Target, a VapC toxin family PIN domain ribonuclease from the PVC group: MVLVDTSIWIDHFRKANGTLASLLEAEAVVIHPFVLGELACGNLSNRKEIIALLHALPSASKAEDDEILLFIERHHLMGRGIGLMDVHLLASCALDVRLLLTRDNGNRHQGRLQVPGADRQAS

Starting antibody Fv: VH: QVQLQHSGGGLEQPGGSLRISCAASGFRILLWDMSWVRQAPGKGLQWVSTITALGGDTHYADSVRGRFTVSRDTSKNMVYLQMNSLRVEDTALYYCVKLLGQDDFWGQGTLVTVSS VL: DIQMTQSPATLSVSPGETVTLSCRASQSVSDDVAWYRHKAGQAPMILVSGASTRASGAPARFSGSGYGTEFTLTITSLQSEDFAVYYCLQDYSDRDTFGQGTKVEVK

Structure prediction before any mutation:
């Protein structure tokens, strides 16, 4: 099961991301509650069908506030320019033992799979 | 197994209308971008239209905008191209294409001939 | 629309040779370029996407490069099935455009 970042969903709506489409076919996609909320705030074509699809996906576990603070300390995430949304996605992947699909600047149409807790400084 | 089955090709007069279809199996067309590409006799490949994954936004080449309409029926797993106000220059082999990002899958095509 | 201009128009070569095909965009298309091989009587086959990513079904002898406005496809050790027409495609804009094609034919 793969947690998919908001940017991948947005790119996919413009032009299909082959990795996301394959994961959706294989029923291997998990959605984070914050990602769902961000997408729902946008202008969605075919809104009813897309929201229904997103709601039918398995939901990622949302880390509690204390768990987020502990996760930041344990993985030394402070001072790296990482936003709270990204920390929540990483923490949920670690809680659920899942991969995260994020945008890859070198392959925008496929994205990048990463292991929870991996160093994100270079990306 | 991925398959794209074409139907609806044939002969039509200038100014006429024709609908061509593509039946997909082995994948859900809702989840993928689906495109129409054509090749006129003795000419190169020309992109015609795309319907996007999920949202179903439609895009058209300038040469067909306002005359052609791409659509889909996700419950039947069918993609359609409605061709109105046909011109002789629309004569071509029309391919339905599943886009895979790094890979795509092309049907075998259906011939549309426009002549008086 | 973004024009994609291919060169040369025709290339006469022998089996086993290495060739480089060129494609130029009328404006920057980032790395959003794909390359296709089209043999008569068959559906087109994708070889490269994203300018440099080999398609999973494409033989290892195919490689692409480029960014912005200039793109190349290199074919090492040409095989009999490689005598065909090659197209580049930009999918940077929401209106895709193909190049005019390069015909690779036996000398």
């Amino acid at each position: 099961m793969v947690l998919v970042d908001t940017s991948i969903w947005i790119d996919h709506f413009r032009k299909a991301n082959g990795t996301l489409a394959s994961l959706l076919e294989a029923e291997a996609v998990v959605i984070h509650p914050f990602v769902l909320g961000e997408l729902a705030c946008g202008n969605l074509s075919n809104r009813k069908e897309i929201i229904a699809l997103l709601h039918a996906l398995p939901s990622a576990s949302k880390a509690e506030d204390d768990e987020i603070l502990l996760f930041i300390e344990r993985h030394h995430l402070m001072g790296r320019g990482i936003g709270l949304m990204d920390v929540h996605l990483l923490a949920s992947c670690a809680l659920d033992v899942r991969l995260l699909l994020t945008r890859d600047n070198g392959n925008r149409h496929q994205g990048r799979l990463q292991v929870p807790g991996a160093d994100r400084q270079a990306s | 197994q991925v398959q794209l089955q074409h139907s609806g090709g044939g002969l039509e007069q200038p100014g006429g209308s024709l609908r061509i279809s593509c039946a997909a199996s082995g994948f859900r067309i809702l989840l993928w971008d689906m495109s129409w590409v054509r090749q006129a006799p003795g000419k190169g490949l020309q992109w015609v239209s795309t319907i996007t994954a999920l949202g179903g936004d439609t895009h058209y080449a300038d040469s067909v905008r306002g005359r052609f309409t791409v659509s889909r029926d996700t419950s039947k797993n069918m993609v359609y191209l409605q061709m109105n106000s046909l011109r002789v220059e629309d004569t071509a082999l029309y391919y339905c294409v599943k886009l895979l990002g790094q890979d795509d899958f092309w049907g075998q095509g259906t011939l549309v001939t426009v002549s008086s | 629309d973004i024009q994609m201009t291919q060169s040369p128009a025709t290339l006469s070569v022998s089996p086993g040779e290495t060739v480089t095909l060129s494609c130029r965009a009328s404006q920057s298309v980032s790395d959003d370029v794909a390359w296709y091989r089209h043999k008569a009587g068959q559906a087109p086959m994708i070889l490269v996407s994203g300018a440099s990513t080999r398609a999973s079904g494409a033989p290892a002898r195919f490689s692409g490069s480029g960014y912005g406005t200039e793109f190349t496809l290199t074919i090492t050790s040409l095989q009999s099935e490689d005598f065909a027409v090659y197209y580049c495609l930009q999918d940077y804009s929401d209106r895709d455009t193909f190049g005019q094609g390069t015909k690779v034919e036996v000398k």

The site includes helical residues W9, H12, F13, R14, G18, A21, S22, L24, E25, E49, I50 and L53, and loop residues K15 to N17, S45, N46, G106 and R108 to Q110. Target residues have no prefix, while H: and L: mark the binder's heavy and light chains, each numbered sequentially. All structures and binding outcomes here are computed, not measured.

Problem: What would you expect from H:L99Y, in CDR-H3 of the starting design?

Solution: Expect stronger binding, and this design becomes the current lead. Leucine makes no lasting contact, whereas tyrosine rests against A16 and G18 and hydrogen-bonds to their backbones. Reaching these exposed backbone groups may outweigh the loss of H:R28's salt bridge to E25 and hydrogen bond to L24.

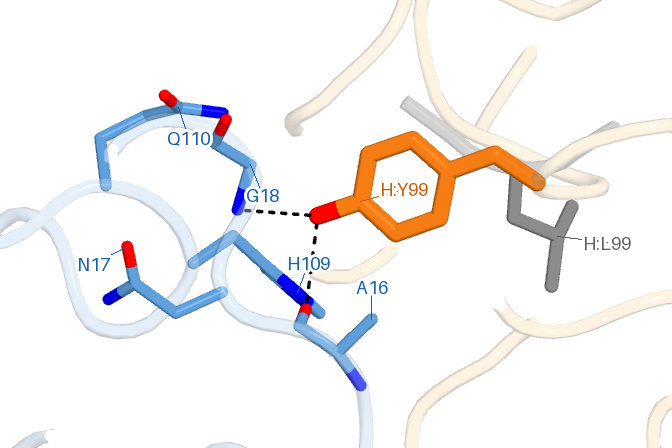
H:L99Y near A16, G18 and H109, with the old side chain gray, the new one orange and target residues blue. Here and below, any dashes link polar atoms that lie close in one sampled model; a bond that most other predictions lack is treated as absent in the text.

Problem: Is H:R28L/H:L31Y/H:Y99K/H:Q102I predicted to bind worse than the current lead?

Solution: Yes, far worse. In CDR-H1, H:L28 keeps the E25 contacts, while H:Y31 adds A21 but loses a backbone hydrogen bond to H12. In CDR-H3, H:K99 gives up A16 and G18, and H:I102 shifts from H109 to Q110. No single replacement can be blamed.

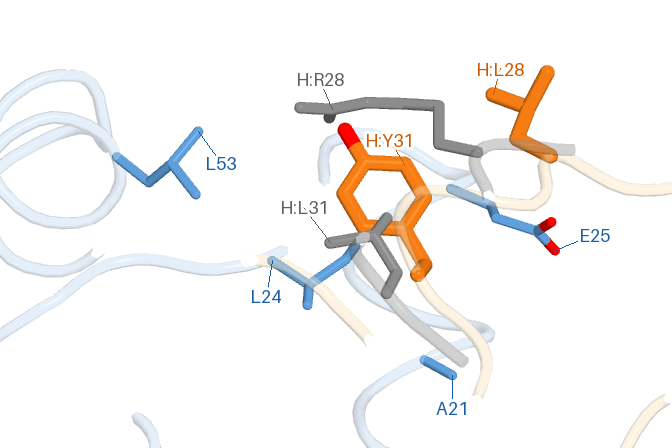
H:L31Y and H:R28L with A21, L24, E25 and L53.

Problem: Is H:L30I, in CDR-H1, likely to hurt the interaction?

Solution: No, predicted binding stays about the same, so the lead stands. Leucine only grazes L53, and isoleucine leans on E49 instead. H:Y99 also gains a hydrogen bond to the H109 backbone, without evident benefit.

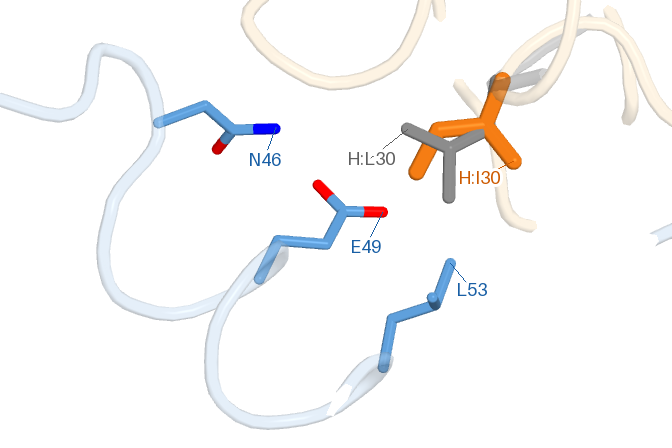
H:L30I with N46, E49 and L53.

Problem: Does H:L54H/H:G55H/H:Q102N/L:S30Y give better predicted affinity than the current lead?

Solution: No, poorer affinity. In CDR-H2, H:L54 sits among W9, H12, F13 and I50. Histidine there hydrogen-bonds to H12 but loses W9, while H:H55 adds bulk against F13, S45 and I50. H:N102 loosens from H109, and L:Y30, in CDR-L1, loses serine's hydrogen bond to R108. Polar rings may suit the largely hydrophobic patch poorly, but the replacements are not tested separately.

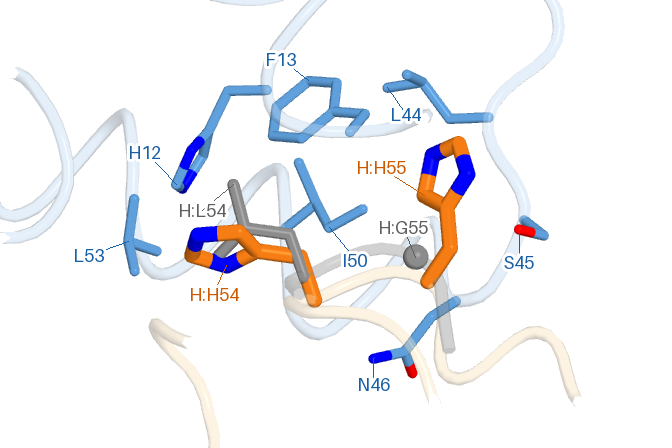
H:L54H and H:G55H with H12, F13, S45, N46 and I50.

Problem: Which direction does predicted affinity move with H:L31I?

Solution: It stays about level. Isoleucine keeps leucine's contacts with H12, L24 and E25 and adds A21. H:R28 regains its salt bridge to E25 as H:W32 loses its hydrogen bond there, possibly an even trade.

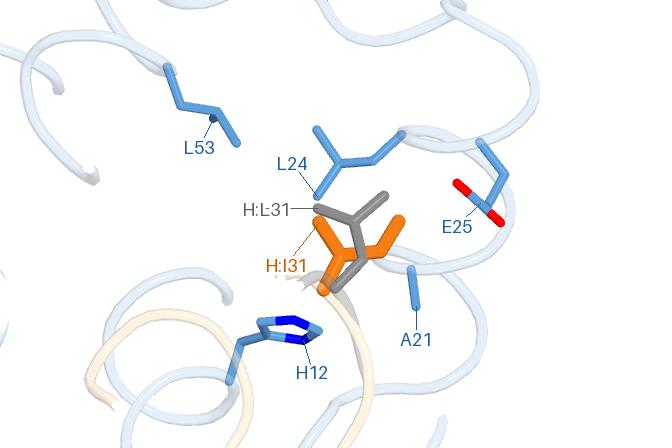
H:L31I with H12, A21, L24 and E25.

Problem: What would you expect if the current lead took H:Y99S?

Solution: Expect roughly unchanged binding, and tyrosine stays. Serine loses the A16 and G18 contacts, but H:Q102 now hydrogen-bonds to the A16 backbone and may compensate. The ring itself therefore seems dispensable.

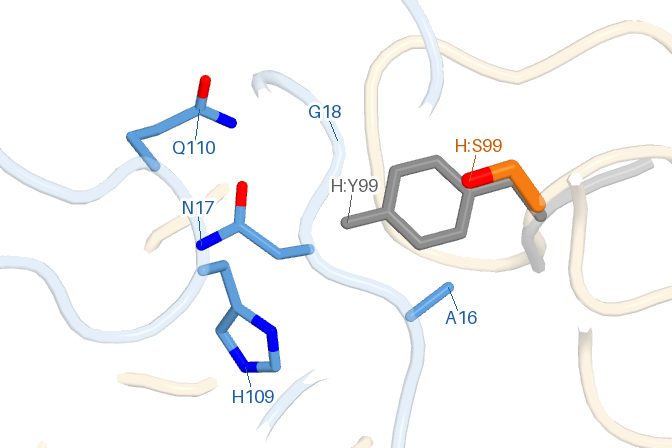
H:Y99S with A16, G18 and H109.

Problem: Is H:L31Y alone predicted to bind worse than the current lead?

Solution: No, better, and it becomes the current lead, retaining H:Y99. Like leucine, tyrosine lies against L24 and E25, with a backbone hydrogen bond to H12. H:Y99 gains a bond to H109 and L:S30 loses its bond to R108, but each change also occurs in a neutral design. The contacts do not explain the gain.

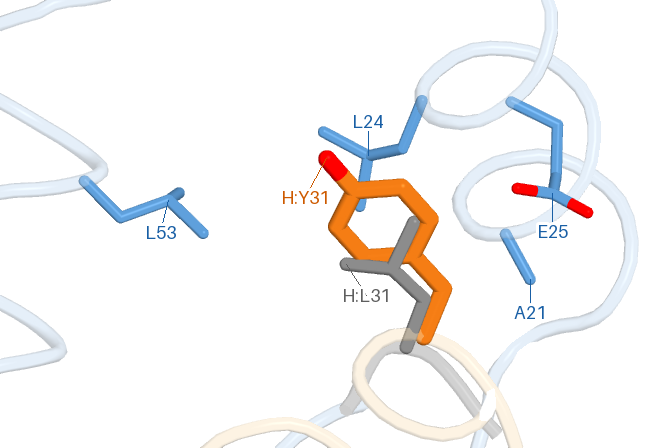
H:L31Y with A21, L24, E25 and L53.

Problem: Is H:L30Q likely to weaken the interaction?

Solution: No, the prediction hardly changes. Glutamine finds no stable partner, and H:W32 slips off G18. Leucine's faint touch on L53 apparently contributes little.

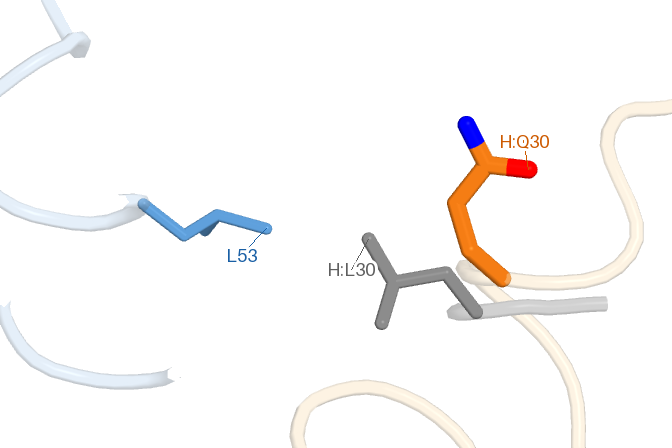
H:L30Q with L53.

Problem: Does H:L30I improve predicted affinity now that the lead carries H:Y31?

Solution: No, affinity is about equal. Isoleucine again exchanges L53 for E49, and H:W32 loses G18. Changing the neighbouring residue has not made this isomer more useful.

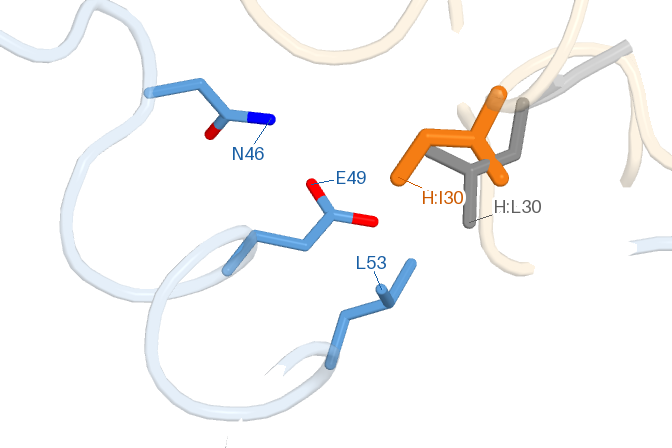
H:L30I with N46, E49 and L53.

Problem: Which way does predicted affinity move with L:Y92L, in CDR-L3?

Solution: It stays put. The backbone hydrogen bond to R14 disappears, and leucine merely brushes R14, K15 and R108. This position seems to carry little of the interface.

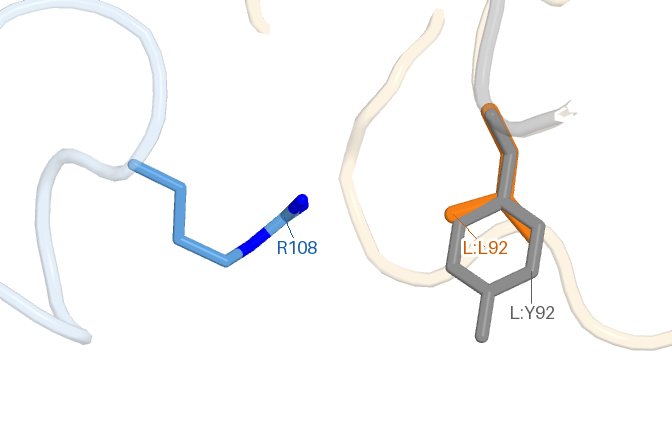
L:Y92L with R108.

Problem: What would you expect from H:A53W, in CDR-H2?

Solution: Expect much weaker binding. Alanine fits against H12. Tryptophan hydrogen-bonds to that residue and also reaches F13 and L24, but H:L54 loses its own H12 contact. The large ring probably crowds a snug spot, so extra contacts need not mean a better fit.

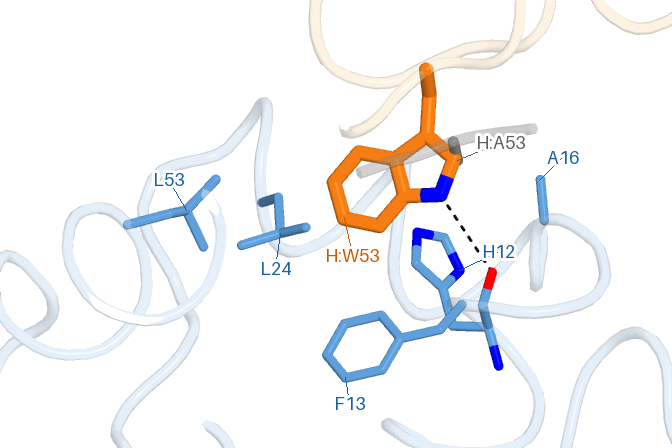
H:A53W with H12, F13, A16 and L24.

Problem: Is L:D32G, in CDR-L1, predicted to bind worse than the current lead?

Solution: No, it is about equivalent. Glycine loses aspartate's salt bridge to R108 and hydrogen bond to H109, with nothing in their place. These polar pairings may barely repay the cost of shedding water.

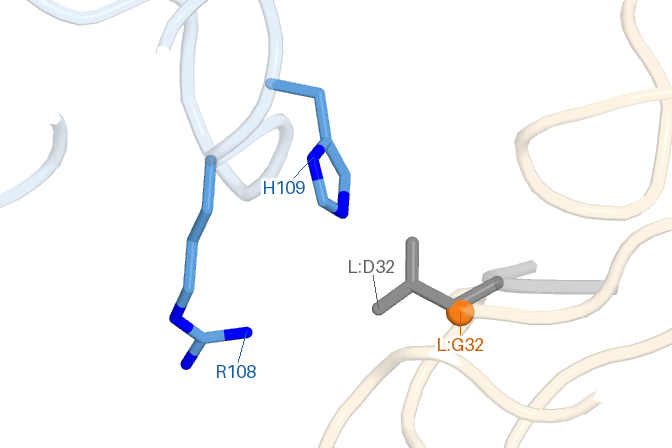
L:D32G with R108 and H109.

Problem: Is H:L30V likely to hurt the interaction?

Solution: No, predicted binding is much the same, and the lead still differs from the start by H:L31Y/H:L99Y. The shorter valine makes no persistent contact. H:L54 picks up L53, while H:W32 loses G18.

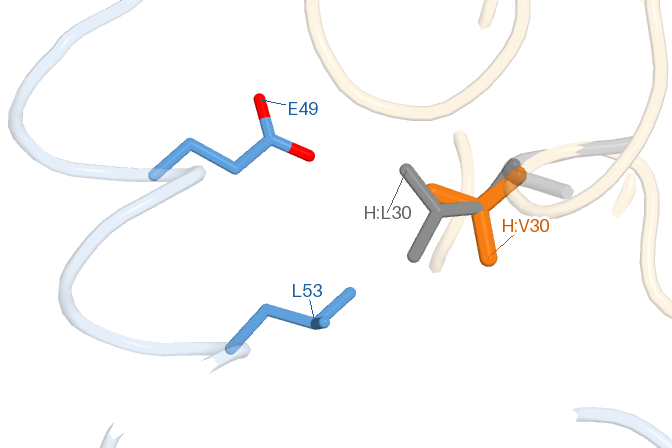
H:L30V with E49 and L53.

Problem: Does H:L30F/H:Y31L/H:L54M/H:D57F give better predicted affinity than the current lead?

Solution: Yes, better affinity, and it takes the lead. H:F30 spans E49 and L53, where leucine only grazed the latter. Restored H:L31 keeps tyrosine's contacts. Flexible H:M54 retains W9, H12, F13 and I50, adds L53, and hydrogen-bonds through its backbone to N46. In CDR-H2, H:F57 trades aspartate's hydrogen bond to S45 for close contact with F13, R14 and S45. Nearby H:T52 engages F13 and R14, while L:D96 loses its salt bridge to K15. Broader hydrophobic coverage plausibly explains the gain, though no replacement can take individual credit.

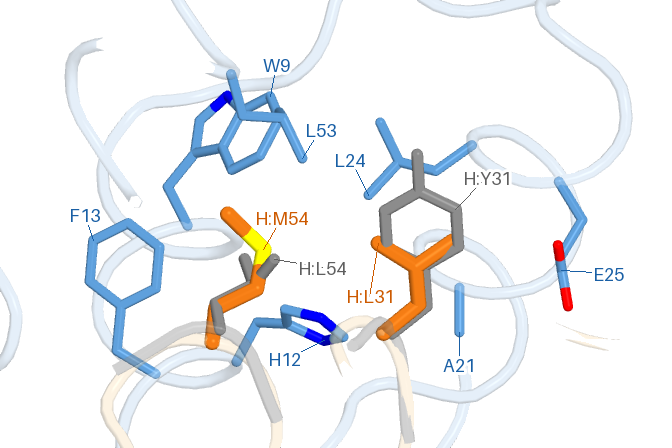
H:L54M and H:Y31L with W9, H12, F13, L24, E25 and L53.

The best design overall carries H:L30F/H:L54M/H:D57F/H:L99Y and is predicted to bind far better than the start, with a confidently modelled interface.

Final sequence: VH: QVQLQHSGGGLEQPGGSLRISCAASGFRIFLWDMSWVRQAPGKGLQWVSTITAMGGFTHYADSVRGRFTVSRDTSKNMVYLQMNSLRVEDTALYYCVKYLGQDDFWGQGTLVTVSS VL: DIQMTQSPATLSVSPGETVTLSCRASQSVSDDVAWYRHKAGQAPMILVSGASTRASGAPARFSGSGYGTEFTLTITSLQSEDFAVYYCLQDYSDRDTFGQGTKVEVK

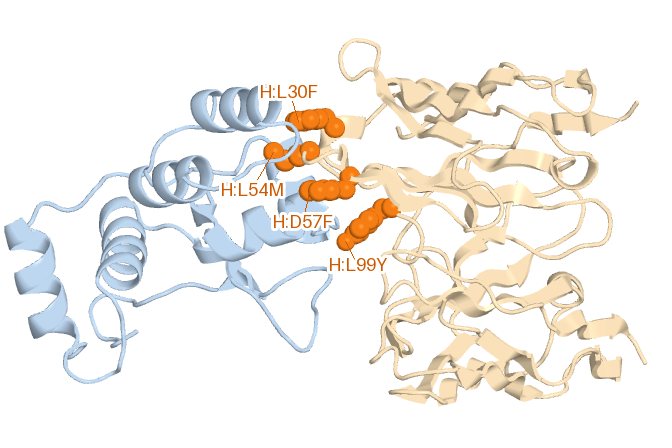
The final complex, with the target pale blue, the binder pale orange and side chains that differ from the start as orange spheres.

The predictions favor a heavy chain that covers the target's W9, H12, F13, I50 and L53 patch with nonpolar side chains: methionine at H:54 flanked by phenylalanines at H:30 and H:57, supported only as a combination. H:31 accepts leucine, isoleucine or tyrosine against L24 and E25, with tyrosine favored as a single replacement, and H:W32 lies alongside on A21, S22 and E25. At H:99, tyrosine reaching the A16 and G18 backbones is favored over leucine, although serine does about as well. The light-chain contacts at L:32 and L:92 appear individually expendable.

The predictions argue for keeping H:53 small and avoiding tryptophan there. Histidines at H:54 and H:55, and lysine at H:99, are suspect too, though they appear only alongside other replacements.